# Nanobody mutations against an archaeal phosphotyrosine protein phosphatase

Target sequence: MNLLFICNYGQNRSRTGAEVFAGQGYQTRYAGIYNSNRPVTGELLAWTDKIFVFEQEQVNYIQTHWPDPEKRIFNLDISSRYCYGNPALGRLIREKAGAWL

Starting nanobody, numbered sequentially along the chain: QVQLVESGGGLVQAGGSLRLSCAASGFTFSDNVMHWYRQAPGKEREWVAAIDPNGNSTHYADSVKGRFTISRDNAKNTVYLQMNSLKPEDTAVYYCNVFLPQPDYSVTRYWGQGTQVTVSA

Predicted complex (target, then binder):
Amino acid sequence: MNLLFICNYGQNRSRTGAEVFAGQGYQTRYAGIYNSNRPVTGELLAWTDKIFVFEQEQVNYIQTHWPDPEKRIFNLDISSRYCYGNPALGRLIREKAGAWL
Amino acid sequence: QVQLVESGGGLVQAGGSLRLSCAASGFTFSDNVMHWYRQAPGKEREWVAAIDPNGNSTHYADSVKGRFTISRDNAKNTVYLQMNSLKPEDTAVYYCNVFLPQPDYSVTRYWGQGTQVTVSA
């Protein structure tokens, strides 16, 4: 199962999501809606089975640029307040995204 | 080629101290969170500590808080675990660990070979 995690900058929440589920029978990738080095693309979305985002802005961005009604977008509603490497972020993502796996 | 090489393990009496090192190569060390894990015989591998890329933020499992200190030297591509007030329950193989981003948008987890720490009563 191919999982894609998307946040604004592709450096913290989405990277953490990809790390948490990597190697558990999932293939994981991450991107940012404002990251020119790891952008969201149509090819990346086509690869994905389940799309996880962290707030409504990312849902809106994806639905505007790729209006694909076949792909469900899961909004985890996790704020950007956590520093990268904070294990509380990883635990929260595992809990919320794991409910949909 | 990514390599993580732990060292500094050994036999120590309870209440003693050890300092572990993990020398890293084959990736941009200063861009990545570094972790320590441990595995006691017959148990699952458990997370011990993490340090952010700049060394400014550290995090610990409750079982080691106040006794263990993670640090890093980005000039030497090395992460450390200072272990004080050691207990027999700290006996385990200690591993350093990193997740690295790949060009295909994925991440890959890498482990070192581990270093044995044995704490005698």
């Amino acid at each position: 199962m191919n999982l894609l995690f998307i946040c604004n900058y592709g450096q913290n929440r989405s990277r953490t999501g990809a790390e948490v589920f990597a190697g558990q029978g999932y293939q994981t990738r991450y991107a940012g809606i404002y990251n020119s080095n790891r952008p969201v693309t149509g090819e990346l979305l086509a690869w994905t089975d389940k799309i996880f985002v962290f707030e409504q802005e990312q849902v809106n961005y994806i639905q505007t640029h790729w209006p694909d009604p076949e792909k469900r977008i899961f909004n985890l509603d996790i704020s950007s307040r956590y520093c990268y490497g904070n294990p509380a972020l990883g635990r929260l993502i595992r809990e919320k995204a794991g409910a949909w796996l | 080629q990514v390599q993580l090489v732990e060292s500094g393990g050994g036999l120590v009496q309870a209440g003693g101290s050890l300092r572990l090192s993990c020398a890293a190569s084959g990736f941009t060390f200063s861009d990545n969170v570094m972790h320590w894990y441990r595995q006691a015989p017959g148990k699952e591998r458990e997370w011990v500590a993490a340090i952010d890329p700049n060394g400014n933020s550290t995090h610990y499992a409750d079982s080691v808080k106040g006794r263990f200190t993670i640090s890093r030297d980005n000039a030497k591509n090395t992460v450390y675990l200072q272990m004080n007030s050691l207990k027999p329950e700290d006996t385990a193989v200690y591993y350093c660990n990193v997740f690295l981003p790949q060009p295909d948008y994925s991440v890959t987890r890498y482990w070192g070979q581990g270093t044995q720490v044995t704490v005698s009563a």

All structures and binding effects here are computed estimates that only experiment could confirm.

## Contacts around target R15 and the Y84–P87 segment

The first step is V33I/F99V. Binder V33, in CDR1, rests against target Y84 and G85, while F99, in CDR3, lies against target E19 and hydrogen-bonds to R15 through its backbone. With this pair, predicted binding weakens. The variant has no reliable placement on the target, so neither mutation can be singled out, and the starting design remains the template.

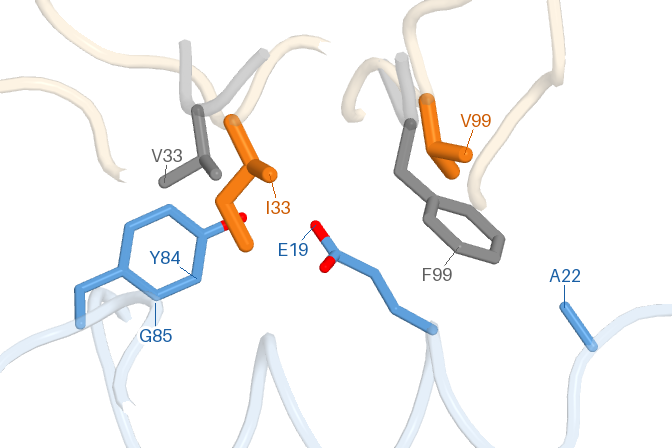
V33I/F99V with target E19, A22, Y84 and G85; in the close-ups, old side chains are gray, new ones orange and target residues blue. Only one of the repeated predictions is pictured each time, with dashes for its possible hydrogen bonds; only those that persist from model to model count as bonds in the text.

Next, H59Q replaces a CDR2 histidine that sits against target N86 and P87. The model says it weakens the interface. No dependable pose emerges, but a flexible amide may cover this patch less well than a flat ring. H59 stays.

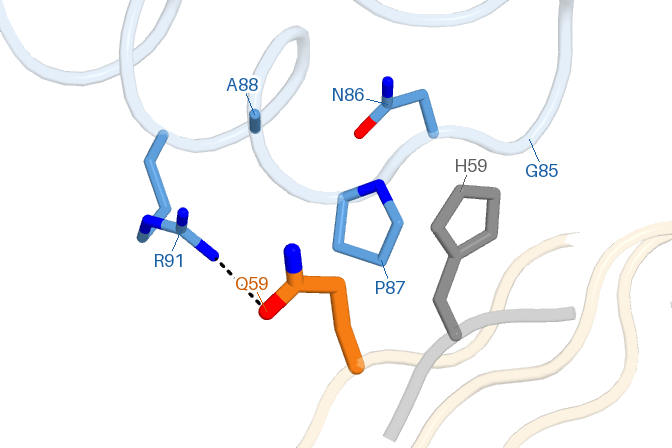
H59Q with target G85, N86, P87, A88 and R91.

## CDR3 and the neighboring CDR1

D104I/V107Y alters two CDR3 residues. The backbone of D104 hydrogen-bonds to target R29, and V107 nestles against target A18, E19 and Y30. Where these mutations are made, predicted affinity slips, and the binding geometry becomes uncertain. Losing an acid near an arginine or crowding the valine's site could each be responsible. Neither mutation is kept.

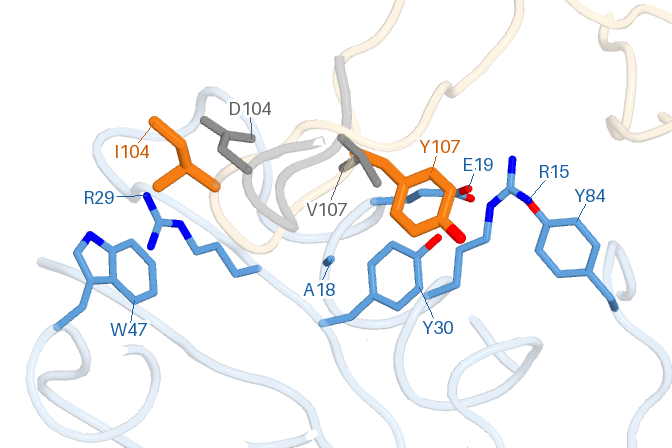
D104I/V107Y laid onto the template's pose, with target R15, A18, E19, R29 and Y30 among the residues drawn.

L100V shortens a CDR3 residue that has no consistent contact with the target. This variant is predicted to bind much more tightly. V100 makes no stable contact either, but the backbone of binder D31 gains a hydrogen bond to target R15. The effect is probably indirect: a smaller, β-branched side chain may help CDR3 and CDR1 settle into a better fit. The variant becomes the template.

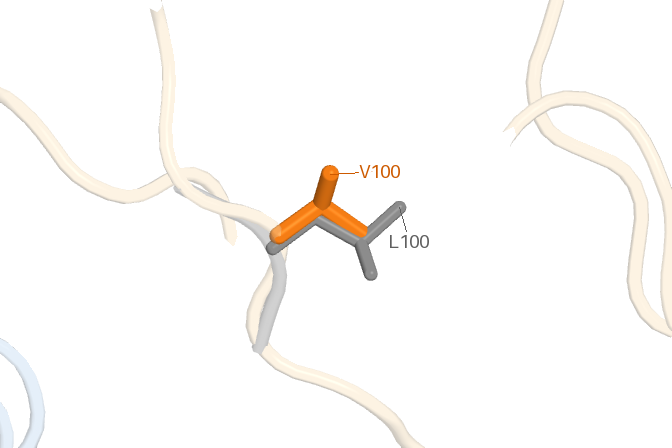
L100V, with no target residue close enough to be drawn.

N32Q lengthens the CDR1 side chain that hydrogen-bonds to target R15. Computed binding is down relative to the template. Q32 still bonds to R15, but binder D31 loses its bond to that arginine, and binder P101 comes away from target Y30. Accommodating the extra methylene seems to displace the neighboring contacts, so N32 is retained.

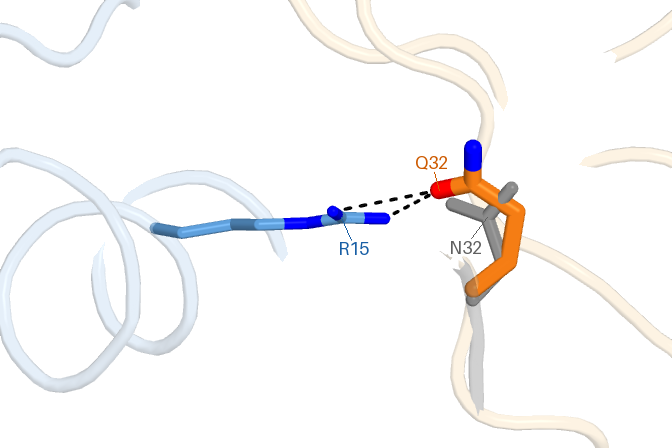
N32Q with target R15.

## Both sides of the interface

V33L/F99V changes the binder valine against target Y84 and G85, together with the phenylalanine that touches target E19 and bonds to R15 through its backbone. In the prediction, the change seems to help. L33 keeps both contacts, while V99 stays on E19 without the R15 bond. Elsewhere, binder H59 reaches target G85, binder R109 bonds to the backbone of E19, and binder V107 loses touch with E19.

Leucine may fit the Y84–G85 surface better than valine, though this step cannot separate the two mutations. Comparison with the first step is also imperfect, since that variant lacked V100. Both mutations join L100V in the template.

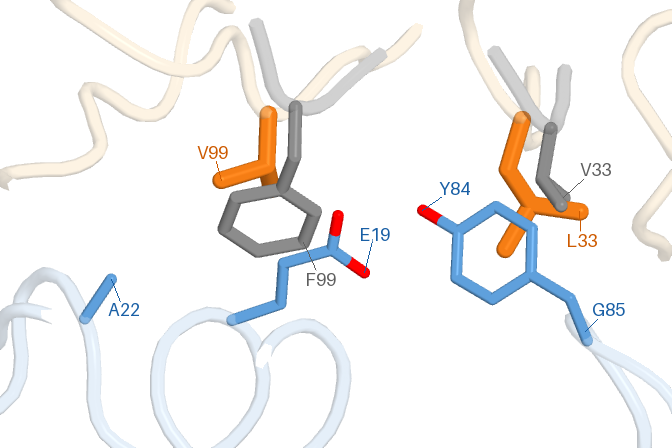
V33L/F99V with target E19, A22, Y84 and G85.

P53F/H59N acts on CDR2, where P53 leans on target Y84 and H59 now spans target G85, N86 and P87. With these mutations, predicted binding weakens sharply. The model cannot place the variant with confidence. This is another setback that involves trading H59 for an amide, but replacing a compact, rigid proline with phenylalanine could matter as much. The template is unchanged.

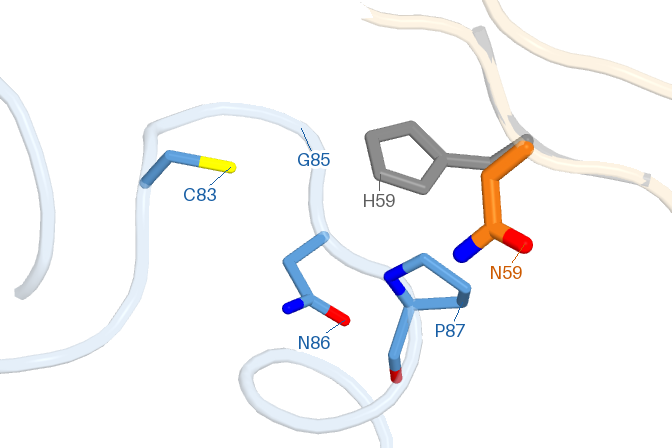
H59N, from the P53F/H59N variant laid onto the template's pose, with target C83, G85, N86 and P87.

D104W puts a large aromatic group on the CDR3 residue whose backbone bonds to target R29. The model indicates a weaker interface. That bond survives, and binder R109 gains one to the backbone of target A22, so the contacts do not explain the decline. Aspartate may offer a useful negative charge near R29 or support the loop's turn, and it is kept.

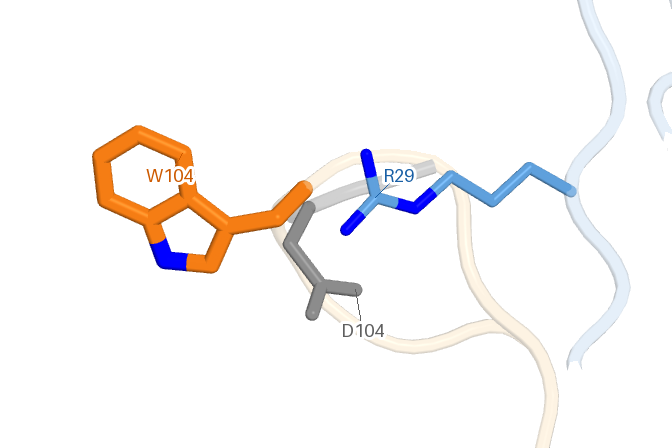
D104W with target R29.

D104E/Y105M changes that aspartate, with its backbone bond to target R29, and the tyrosine beside it. Binder Y105 lies against target R29, A31, R38, P39 and L44. Its backbone hydrogen-bonds to R38 and to the backbone of Y30, and its side chain bonds to the backbone of P39. When both are mutated, predicted affinity falls steeply, and no clear pose remains. Glutamate preserves the charge whereas methionine lacks both ring and hydroxyl, which makes Y105M the likelier cause, although the pair leaves this unproven. Both are discarded.

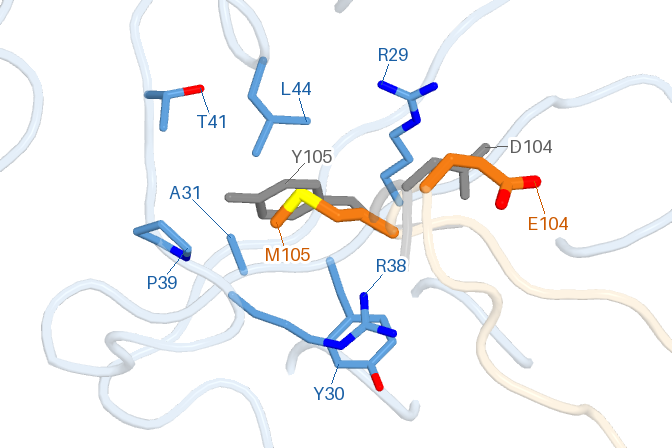
D104E/Y105M with target R29, Y30, A31, R38, P39, T41 and L44.

L33V/D52I restores valine where the binder's leucine covers target Y84 and G85, and replaces a CDR2 aspartate that only grazes Y84. The variant is predicted to bind far more loosely. V33 touches Y84 alone, binder H59 also loses G85, and I52 merely brushes Y84 and G85. Poorer coverage of G85 may contribute, as may the loss of a polar residue that could shape CDR2. The template keeps L33 and D52.

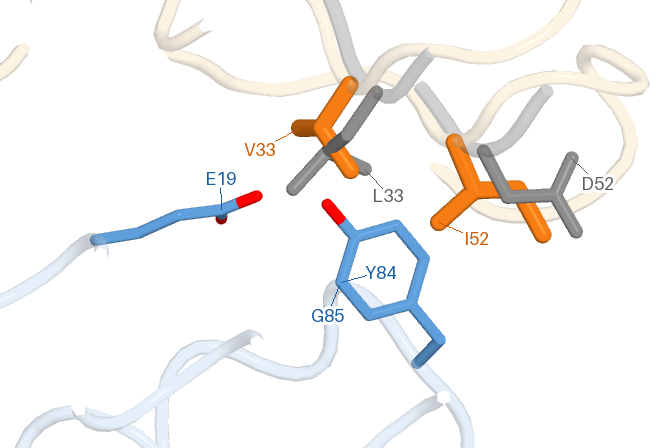
L33V/D52I with target E19, Y84 and G85.

## CDR3 along target E19 and the T28–A31 strand

Y105G removes the binder side chain that sits among target R29, A31, R38, P39 and L44 and bonds to the P39 backbone. Predicted binding is far below that of the template, and the variant finds no convincing pose. This single mutation supports the view that Y105 is an anchor. Glycine probably both empties the site and loosens the backbone that pairs with target Y30. Y105 stays.

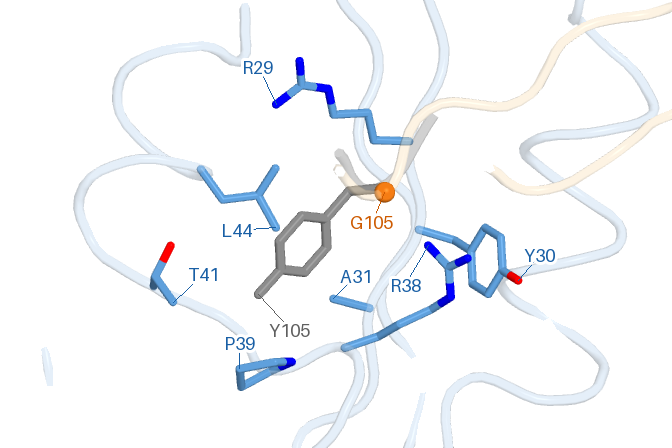
Y105G with target R29, Y30, A31, R38, P39, T41 and L44.

V99F returns phenylalanine to the CDR3 position where valine touches target E19. The change appears to help computed binding. F99 lies against E19 and binder V107 regains its own contact there, while binder R109 gives up its bond to the E19 backbone. The ring probably covers the aliphatic part of the glutamate more fully.

This variant becomes the template. It differs from the L100V design only by V33L, so the leucine can now be credited with a predicted gain of its own.

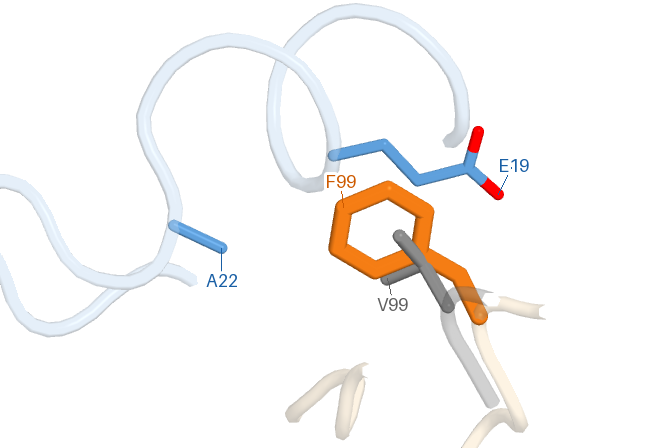
V99F with target E19 and A22.

S106D places an acid at a CDR3 position that only skims target T28, R29 and R38. With it, predicted binding weakens greatly. D106 forms a salt bridge with R29, binder V107 pairs with the backbone of target T28, and binder F99 reaches target A22. However, binder Y105 loses its backbone pairing with target Y30 and its contact with A31, and binder Q102 loses its backbone bond to R38. The new charge pair seems to pull the loop along the strand at the anchor's expense. S106 is retained.

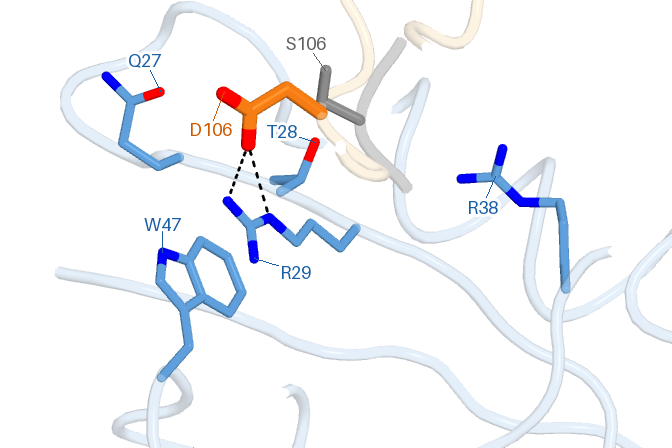
S106D with target Q27, T28, R29, R38 and W47.

P101T replaces the CDR3 proline that rests on target R15 and Y30 in this template. The model says it severely weakens the interface. The variant's position on the target is uncertain, but proline plausibly both stiffens the loop and offers a nonpolar ring to Y30, roles that threonine would fill poorly. P101 stays.

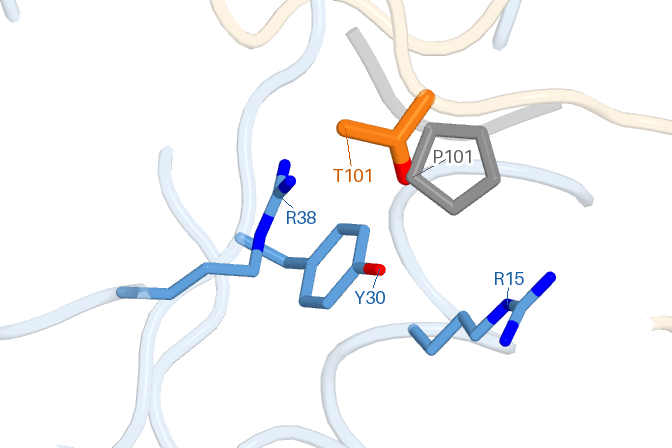
P101T laid onto the template's pose, with target R15, Y30 and R38.

## CDR1 against target Y84 and G85

L33P introduces proline where the binder's leucine lies over target Y84 and G85. Where this mutation is made, predicted affinity drops sharply. P33 touches both residues, and binder F99 recovers its backbone bond to target R15. Yet three binder–target contacts disappear: D31 with R15, H59 with G85, and P101 with Y30. Proline's constrained backbone and missing amide hydrogen may distort CDR1 and shift its neighbors. The mutation is not kept.

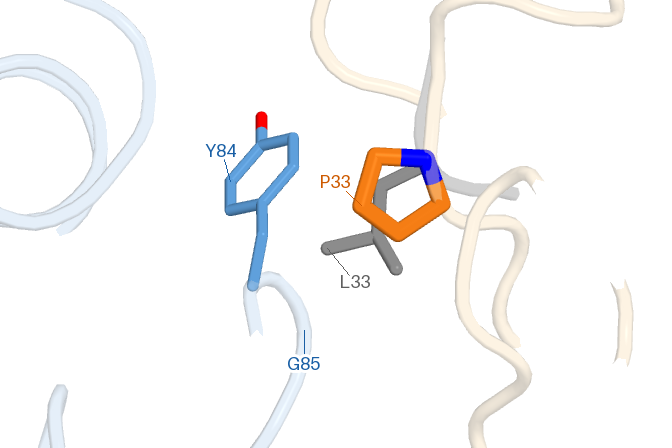
L33P with target Y84 and G85.

L33Y exchanges the same leucine, on target Y84 and G85, for a larger aromatic residue. This variant is predicted to bind much more loosely than the template. Y33 touches only Y84. Binder H59 gains target C83 and binder F99 bonds to R15 through its backbone, but binder D31 and N32 both lose R15, and binder P53 leaves Y84. The ring appears too bulky to fit without shifting the surrounding loops, and L33 is retained.

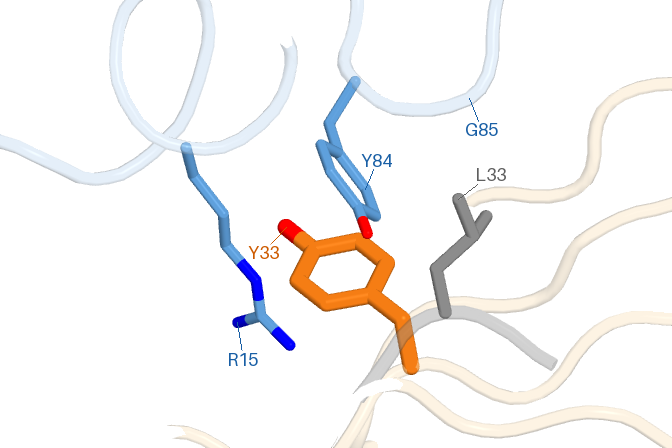
L33Y with target R15, Y84 and G85.

## The resulting interface

The best design carries V33L/L100V. It has a confidently modelled interface and is predicted to bind far better than the starting nanobody.

Final sequence: QVQLVESGGGLVQAGGSLRLSCAASGFTFSDNLMHWYRQAPGKEREWVAAIDPNGNSTHYADSVKGRFTISRDNAKNTVYLQMNSLKPEDTAVYYCNVFVPQPDYSVTRYWGQGTQVTVSA

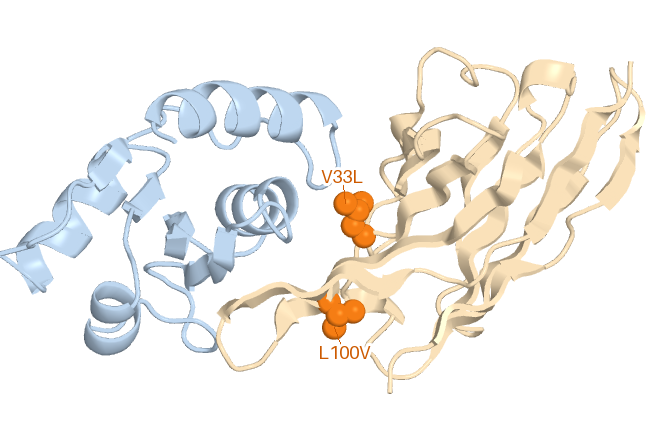
The whole final complex, with the target in pale blue, the binder in pale orange and the side chains that differ from the start as orange spheres.

Along the target's R29–A31 strand and the nearby R38, P39 and L44, the predictions favor tyrosine at binder position 105, which combines ring packing with side-chain and backbone hydrogen bonds. Backbone bonds from binder Q102 to target R38 and from binder D104 to target R29 support it. Aspartate is preferred at 104 and a small, neutral serine at 106.

Around target R15, A18, E19 and Y30, the models favor a short amide at binder position 32, phenylalanine at 99 and proline at 101, with V107 completing the packing. Valine is preferred to leucine at 100, apparently because it helps position the loops and lets the D31 backbone reach R15.

On the target's Y84–P87 segment, the predictions favor a medium-sized aliphatic leucine at binder position 33 and the histidine ring at 59. Binder P53 and framework W47 also pack here, though neither is mutated alone.

The changes to avoid, on these predictions, are proline or tyrosine at binder position 33, amides at 59, a longer side chain at 32, and loss of P101 or Y105. An added salt bridge or hydrogen bond is not expected to pay off if it displaces the contacts of Y105 or those of CDR1 with target R15.